# A helical minibinder against a bacterial glyoxalase-family protein

The binder covers a surface of short helices, a strand and adjoining loops on a bacterial glyoxalase/bleomycin resistance protein/dioxygenase. Nonpolar side chains lie there beside acidic ones and accessible backbone. Every structure and binding outcome here comes from prediction, and none from measurement.

Target sequence: MTPFKKVHHICIAVHDIERASEYYESVGIGPWQDYGSLAQYSDLEVPDVDGFFASVYRTAQVGDLQLQLVQPGAGSPQRRFLDEHGEGIFHIGFEVGDIDESEAQAAALRMEVLMRGRRPDGSGFAYFDTADRAGGVVLELRSTSAPASS

Starting binder, 64 residues: MTLPDRIFAMLEEYGEKNGFTPQVMKAIRLYAKYKQSARKNKESPESKELLRQLLEEVRKIFFN

In silico complex, binder last:
């Protein structure tokens, strides 16, 4: 039983998000938008809180796939990836319906959580410490937030 | 709803309406640090100090 069935996005760690965004736009990949507020997570478990909030994300839609760029904050797992491996694909995110159920499925597969966050409506994300086994890639589960009325 | 959770809701609402300024983001970071510390032990000296700092930043935002 696996929650890794529906790819939502690919995230690329970069040194300079402005320069990377400009290049992608020059080849027709864009427009790039800011991800949105990282302040939305009411329950956050990350190795370095300051690094998490210092990270800058942008997104662009390419067909059914979202591309993300991250310029990581100091102390974040993404910054460690960038320092150790250089620029490249950091994580692949998979859409799920119930993130808590899906995280429990990942735990049954003996996957260790690297970072996780939850919005007040229970939606959120979990990154797994998979890079050493998955060709440098962190696997992520994520769920879409509920409408604001809930 | 606990007092820290009420504070988070106030900060998020304020930030959505007025912007997530450096002052608001400082409070949000303190909330996140407090929440992580309190999950382990809310009575620890670290948790108590983070809560004190959070309340002081909230006072600056909403009362002065």
């Amino acid at each position: 039983m696996t929650p890794f069935k529906k790819v939502h996005h690919i995230c690329i760690a970069v040194h300079d998000i402005e320069r990377a965004s400009e290049y992608y736009e020059s080849v027709g990949i864009g427009p790039w938008q800011d991800y949105g507020s990282l302040a939305q997570y009411s329950d956050l478990e990350v190795p370095d809180v300051d690094g998490f909030f210092a990270s800058v994300y942008r997104t662009a839609q390419v067909g059914d796939l979202q591309l993300q760029l991250v310029q990581p904050g100091a102390g974040s797992p993404q910054r460690r990836f960038l320092d150790e491996h250089g620029e490249g694909i950091f994580h692949i995110g998979f859409e799920v319906g119930d993130i808590d159920e899906s995280e429990a499925q990942a735990a049954a597969l003996r996957m260790e959580v690297l970072m996780r966050g939850r919005r007040p409506d229970g939606s959120g994300f979990a990154y797994f410490d998979t890079a050493d086994r998955a060709g440098g890639v962190v696997l992520e589960l994520r769920s879409t937030s509920a409408p604001a009325s809930s | 709803m606990t007092l820290p959770d009420r504070i988070f809701a106030m900060l998020e609402e304020y930030g959505e309406k007025n912007g997530f300024t450096p002052q608001v983001m400082k409070a949000i970071r303190l909330y996140a640090k407090y929440k992580q510390s309190a999950r382990k032990n809310k009575e620890s000296p670290e948790s108590k100090e983070l809560l004190r700092q959070l309340l002081e930043e909230v006072r600056k935002i909403f009362f002065n």

At the start, binder Phe8 in helix 1, Phe20 in the loop, and Met25 and Ile28 in helix 2 surround target Ala39. Helix 2 also covers target Phe53, follows the strand from Ser42 to Glu45, and pairs its basic side chains with target Asp43, Glu45 and Asp50. Each variant is compared with its parent, the best design so far.

## The Ala39 patch and the acidic residues

Carrying F8L/F20A/R39S, the binder is predicted to bind more weakly than the parent. No reliable pose emerges. The edits remove two rings from around target Ala39, along with binder Arg39's salt bridges to target Asp43 and Glu45, and any of these losses could matter.

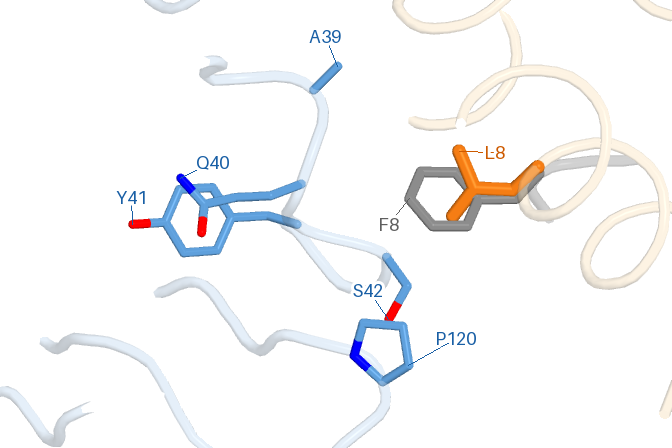
F8L overlaid on the parent's pose near target Ala39, Tyr41 and Pro120, with the old side chain gray, the new one orange and target residues blue. Throughout, dashed lines are the polar contacts of just the one model drawn; a bond that most other predictions lack is treated as absent in the text.

The F20Y/Q36E variant loses predicted affinity, and its placement is uncertain. In the parent, binder Phe20 rests on target Ser37 and Ala39, while binder Gln36 hydrogen-bonds to the backbone of target Val46. Glutamate lacks the amide donor and brings negative charge near target Glu45, though the added hydroxyl in the loop may also contribute.

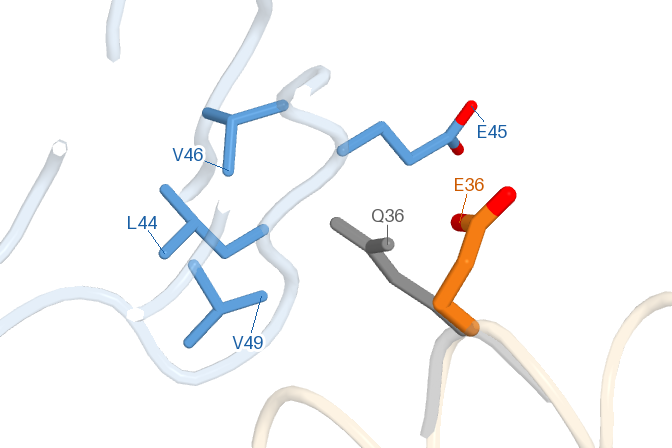
Q36E overlaid on the parent's pose beside target Leu44, Glu45 and Val46.

R29I/K35P, applied to this binder, is expected to yield a looser binder, with no dependable pose. Isoleucine cannot replace binder Arg29's salt bridge to target Asp50. Binder Lys35 only grazes the target, but proline there could distort helix 2.

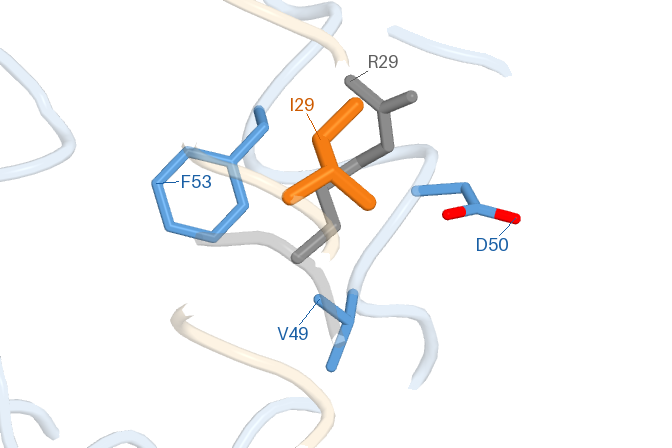
R29I beside target Val49, Asp50 and Phe53.

With M25E/Q36H, modelled binding is weaker than the parent's. The new contacts cannot be assigned. Glutamate puts a charge where binder Met25 meets the nonpolar target Ala39 and Phe53, and histidine may fail to reproduce glutamine's fit along the strand.

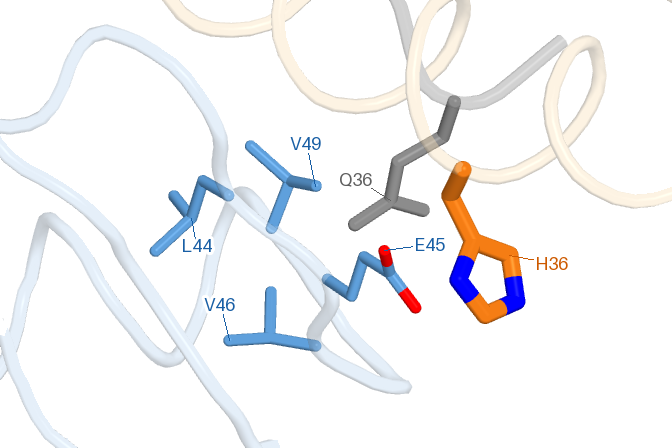
Q36H beside target Leu44, Glu45 and Val46.

The R29E/A32V/Q36R variant is computed to lose affinity and has no clear binding position. Likely burdens include repulsion between binder Glu29 and target Asp50, and crowding where binder Ala32 meets target Phe53. The effect of binder Arg36 cannot be separated from these.

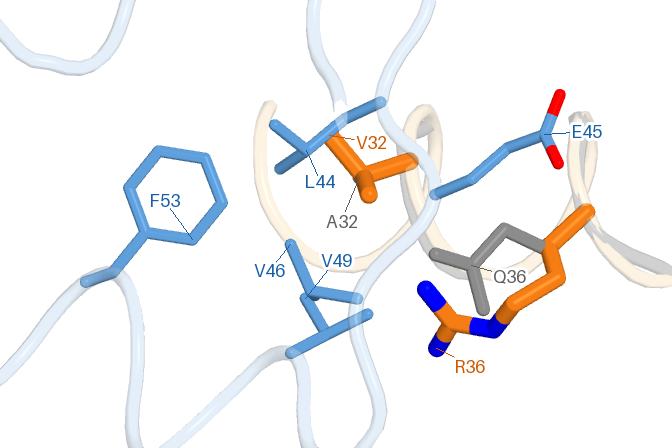
Q36R and A32V overlaid on the parent's pose near target Glu45, Val49 and Phe53.

F8H/Q36M yields a tighter binder in the prediction and becomes the parent. Binder His8 trades phenylalanine's broad packing for a hydrogen bond to the backbone of target Ala39, while still touching Ser42. Binder Met36 makes the opposite trade, packing against target Val46 in place of a backbone hydrogen bond and staying on Leu44 and Glu45. Either exchange could account for the gain.

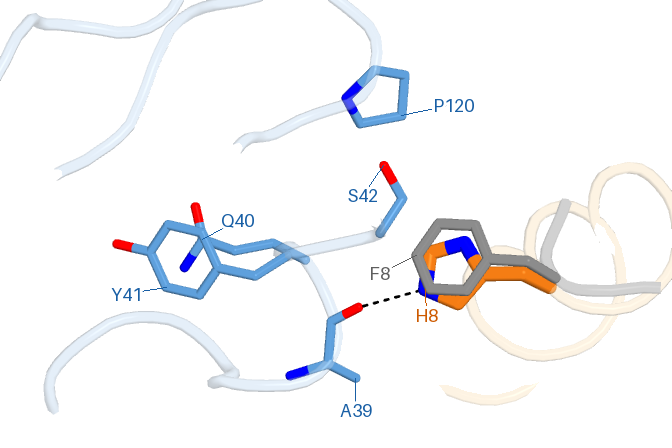
F8H among target Ala39, Tyr41, Ser42 and Pro120.

Carrying R29W, the binder is predicted to bind far more weakly than the parent, and it cannot be placed with confidence. Binder Arg29 both lies against target Phe53 and forms a salt bridge with Asp50. This single edit suggests that a bulky neutral ring is a poor substitute for a flexible chain with a charged tip.

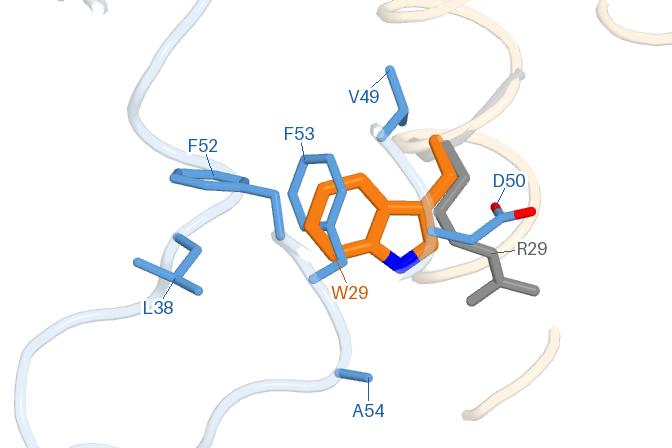
R29W overlaid on the parent's pose near target Val49, Asp50 and Phe53.

## Helix 1 and the middle of helix 2

The E12F variant gains a great deal of predicted affinity and is carried forward. Binder Glu12 touches only target Gln40, whereas Phe12 also reaches Ala39, and binder Met25 regains contact with that alanine. The ring plausibly extends the nonpolar cover over this patch.

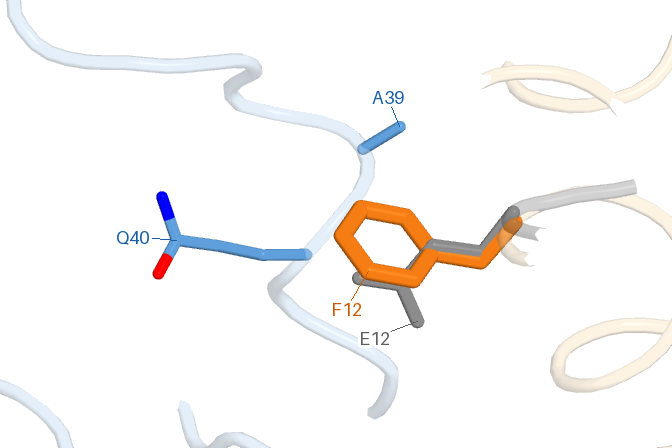
E12F beside target Ala39 and Gln40.

F20V/Y31W/K33E, applied to this parent, yields a much looser modelled binder, without a trustworthy pose. Valine shortens the loop's reach toward target Ser37 and Ala39. Tryptophan may forfeit binder Tyr31's hydrogen bond to the backbone of target Ser42, and glutamate turns a salt-bridge partner of target Asp50 into a like charge.

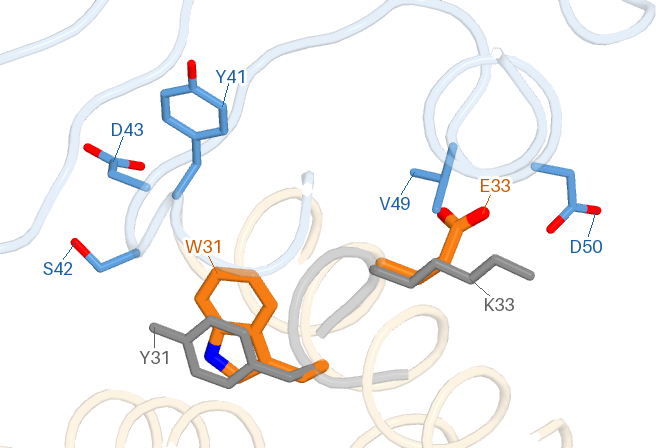
Y31W and K33E near target Ser42, Val49 and Asp50.

With H8F/F12L/Y14H, binding is expected to be far weaker. Binder Phe8 touches target Tyr41 and Ser42 but cannot make histidine's hydrogen bond to Ala39, and binder Lys35 loses a bond to the Ser42 backbone of the target. Binder Leu12 keeps phenylalanine's partners, while position 14 has no stable contact before or after. The lost hydrogen bonds and leucine's smaller surface are both possible causes.

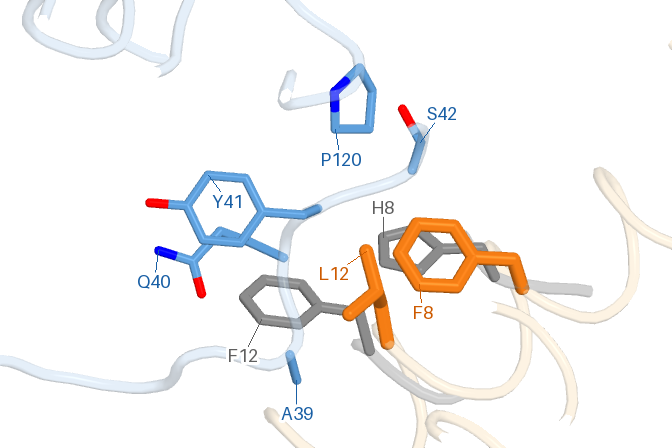
H8F and F12L beside target Ala39, Gln40, Tyr41 and Ser42.

The A32F/K33Y variant loses much of its predicted affinity. Binder Phe32 reaches beyond target Phe53 to Val49 and the stretch from Tyr41 to Leu44, and binder Tyr33 replaces the salt bridge to target Asp50 with a hydrogen bond. Despite further new contacts, binder Met25 leaves target Ala39 and binder Met36 leaves target Leu44 and Glu45. The added bulk may displace more useful packing than it supplies.

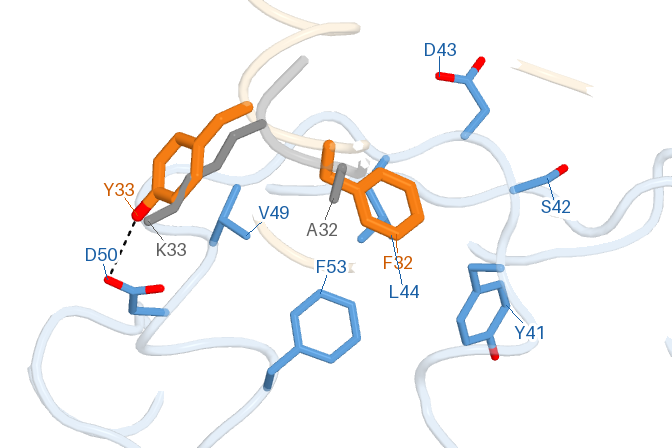
A32F and K33Y among target Leu44, Val49, Asp50 and Phe53.

F12L/I28E/M36L is computed to yield a far looser binder. Binder Glu28 retains target Ala39 but loses Phe53, probably because a charge suits this nonpolar spot poorly. Binder Leu36 only brushes the residues that methionine covers, and binder Lys35 again loses its backbone hydrogen bond. Position 12 keeps its partners, although that does not rule out a cost from leucine.

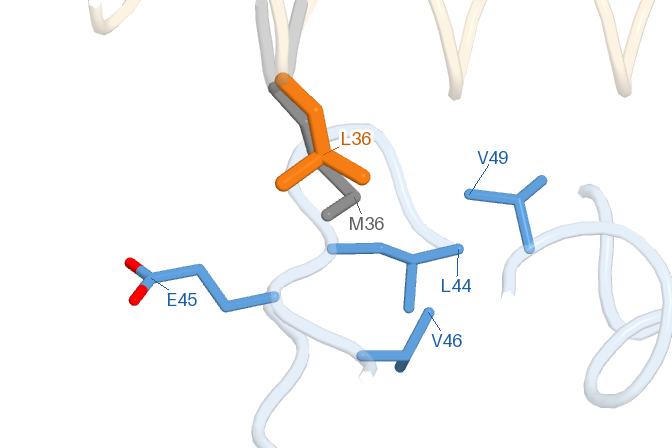
M36L beside target Leu44, Glu45, Val46 and Val49.

## The target strand and its flanking helices

Carrying P4L/E13A/R39K, the binder is predicted to be stronger than the parent and replaces it. Binder Lys39 keeps the salt bridges to target Asp43 and Glu45 but drops arginine's hydrogen bond to the Leu44 backbone, and binder Lys35 settles against target Asp43. Binder positions 4 and 13 have no lasting target contact either way. The contacts do not clearly explain the gain.

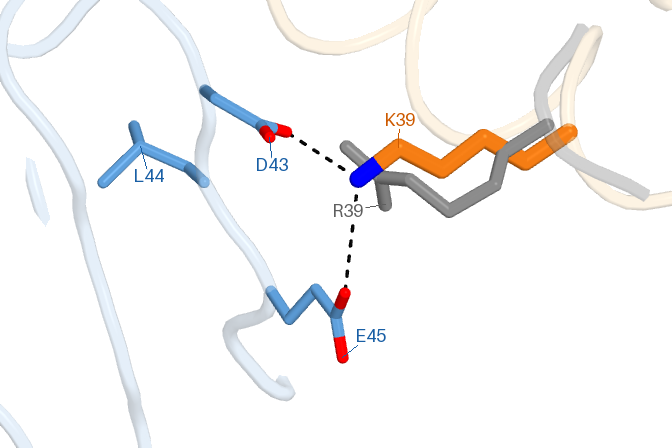
R39K beside target Asp43, Leu44 and Glu45.

The F20H/A32G variant loses modelled affinity. Binder His20 holds target Ser37 but not Ala39, and binder Gly32 gives up target Phe53 for a glancing touch on Val49. Both edits thin the nonpolar packing, and glycine may also destabilize helix 2.

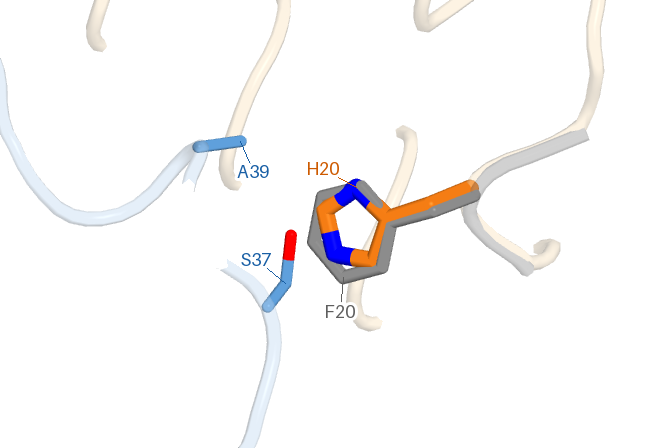
F20H beside target Ser37 and Ala39.

F12E, applied alone, yields a looser binder in the prediction. Binder Glu12 again touches only target Gln40, and binder Met25 loses target Ala39. This reversal mirrors the earlier edit and supports the idea that the ring helps enclose the alanine.

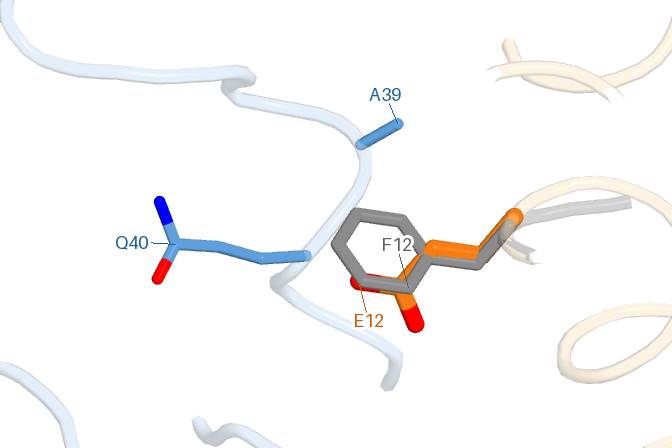
F12E beside target Ala39 and Gln40.

With R29N/K35L, the binder is expected to be weaker than the parent. Binder Asn29 hydrogen-bonds to target Asp50 but has neither the salt bridge nor the contact with Phe53. Binder Leu35 stays against target Asp43 without lysine's bond to the Ser42 backbone. A new contact between binder His8 and target Tyr41 apparently does not compensate.

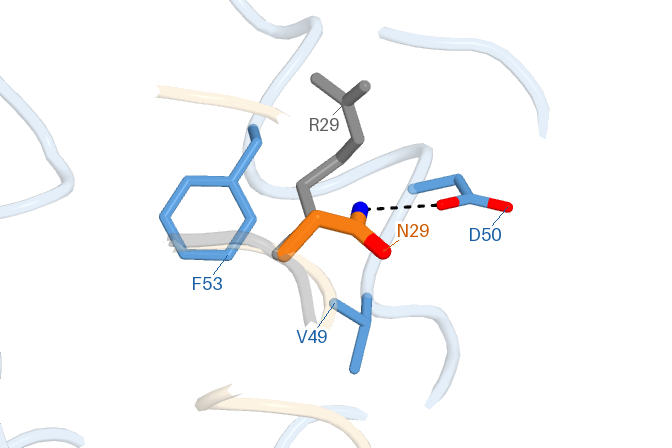
R29N beside target Val49, Asp50 and Phe53.

The I28M/M36F/K39H variant suffers a large loss of computed affinity. Binder Phe36 and His39 make no steady contact, so the strand loses both packing and salt bridges, and binder Lys35 slips off target Asp43. Binder Met28 keeps target Ala39 but misses Phe53. This end of helix 2 seems to lose its grip, even though binder Ala32 picks up target Val49.

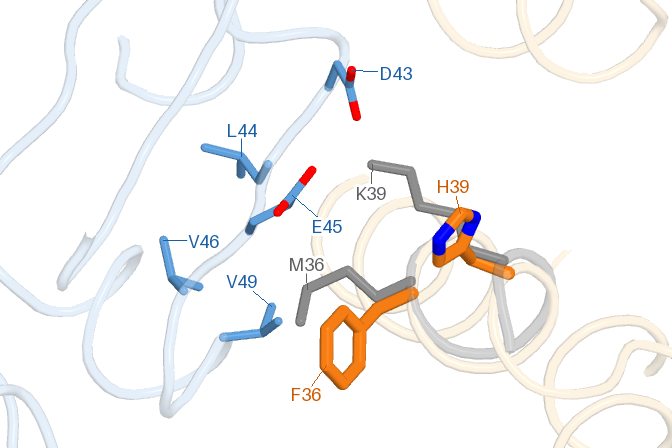
M36F and K39H near target Asp43, Leu44, Glu45 and Val46.

M25F/K35L is predicted to yield a much looser binder. Binder Phe25 touches target Phe53 without spanning to Ala39 as methionine does, and binder Leu35 again lacks the backbone hydrogen bond. The drop exceeds that of R29N/K35L, which suggests that the rigid ring carries a cost of its own.

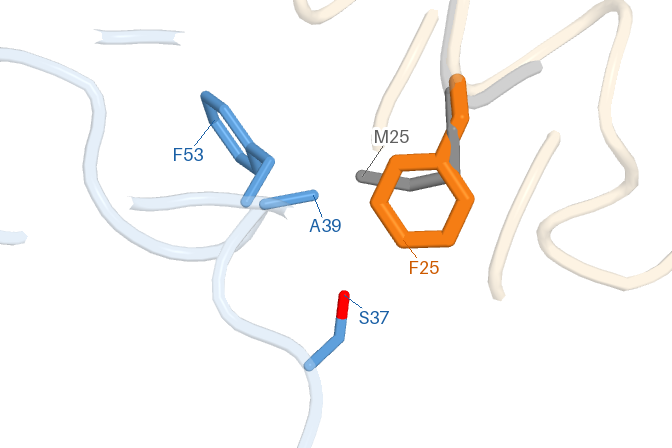
M25F near target Ser37, Ala39 and Phe53.

Carrying F20Y/K35I/K39E, the binder is modelled as far weaker than the parent, with no settled pose. Binder Glu39 would face the like charges of target Asp43 and Glu45, and isoleucine cannot supply lysine's hydrogen bond to target Ser42. The role of binder Tyr20 stays unclear, since it never appears alone.

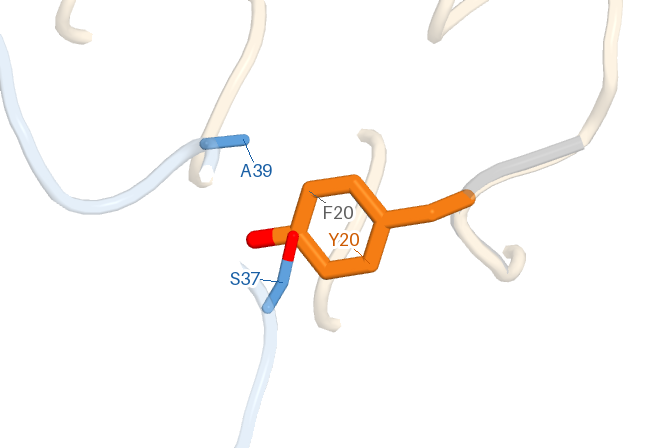
F20Y overlaid on the parent's pose beside target Ser37 and Ala39.

## The interface as a whole

The best design carries P4L/F8H/E12F/E13A/Q36M/R39K and is predicted to bind far better than the start, with a confidently modelled interface.

Final sequence: MTLLDRIHAMLFAYGEKNGFTPQVMKAIRLYAKYKMSAKKNKESPESKELLRQLLEEVRKIFFN

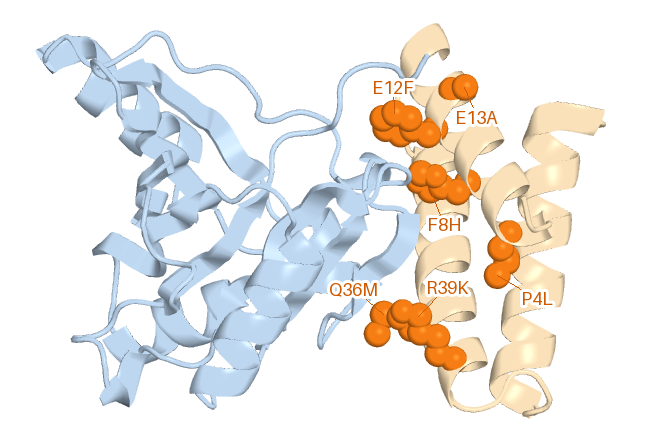
The final complex, with the target pale blue, the binder pale orange and side chains that differ from the start as orange spheres.

The predictions favor nonpolar cover over target Ala39 and Phe53, supplied by binder Phe12, Phe20, Met25, Ile28 and a small Ala32. Of these, Phe12 has the clearest support, from single edits in both directions. Beside this core, they favor side chains that hydrogen-bond to the target backbone: binder His8 to target Ala39, and binder Tyr31 and Lys35 to target Ser42. A flexible methionine at binder position 36 suits the surface around target Leu44 and Val46.

The acidic residues are best met by long, positive side chains, with binder Arg29 and Lys33 at target Asp50, and binder Lys39 between target Asp43 and Glu45. The predictions disfavor acids facing these residues or the nonpolar patch, aromatic rings at binder positions 25, 29, 32 and 36, and proline or glycine within helix 2. Apart from those at positions 12 and 29, these preferences rest on combined edits and are correspondingly less certain.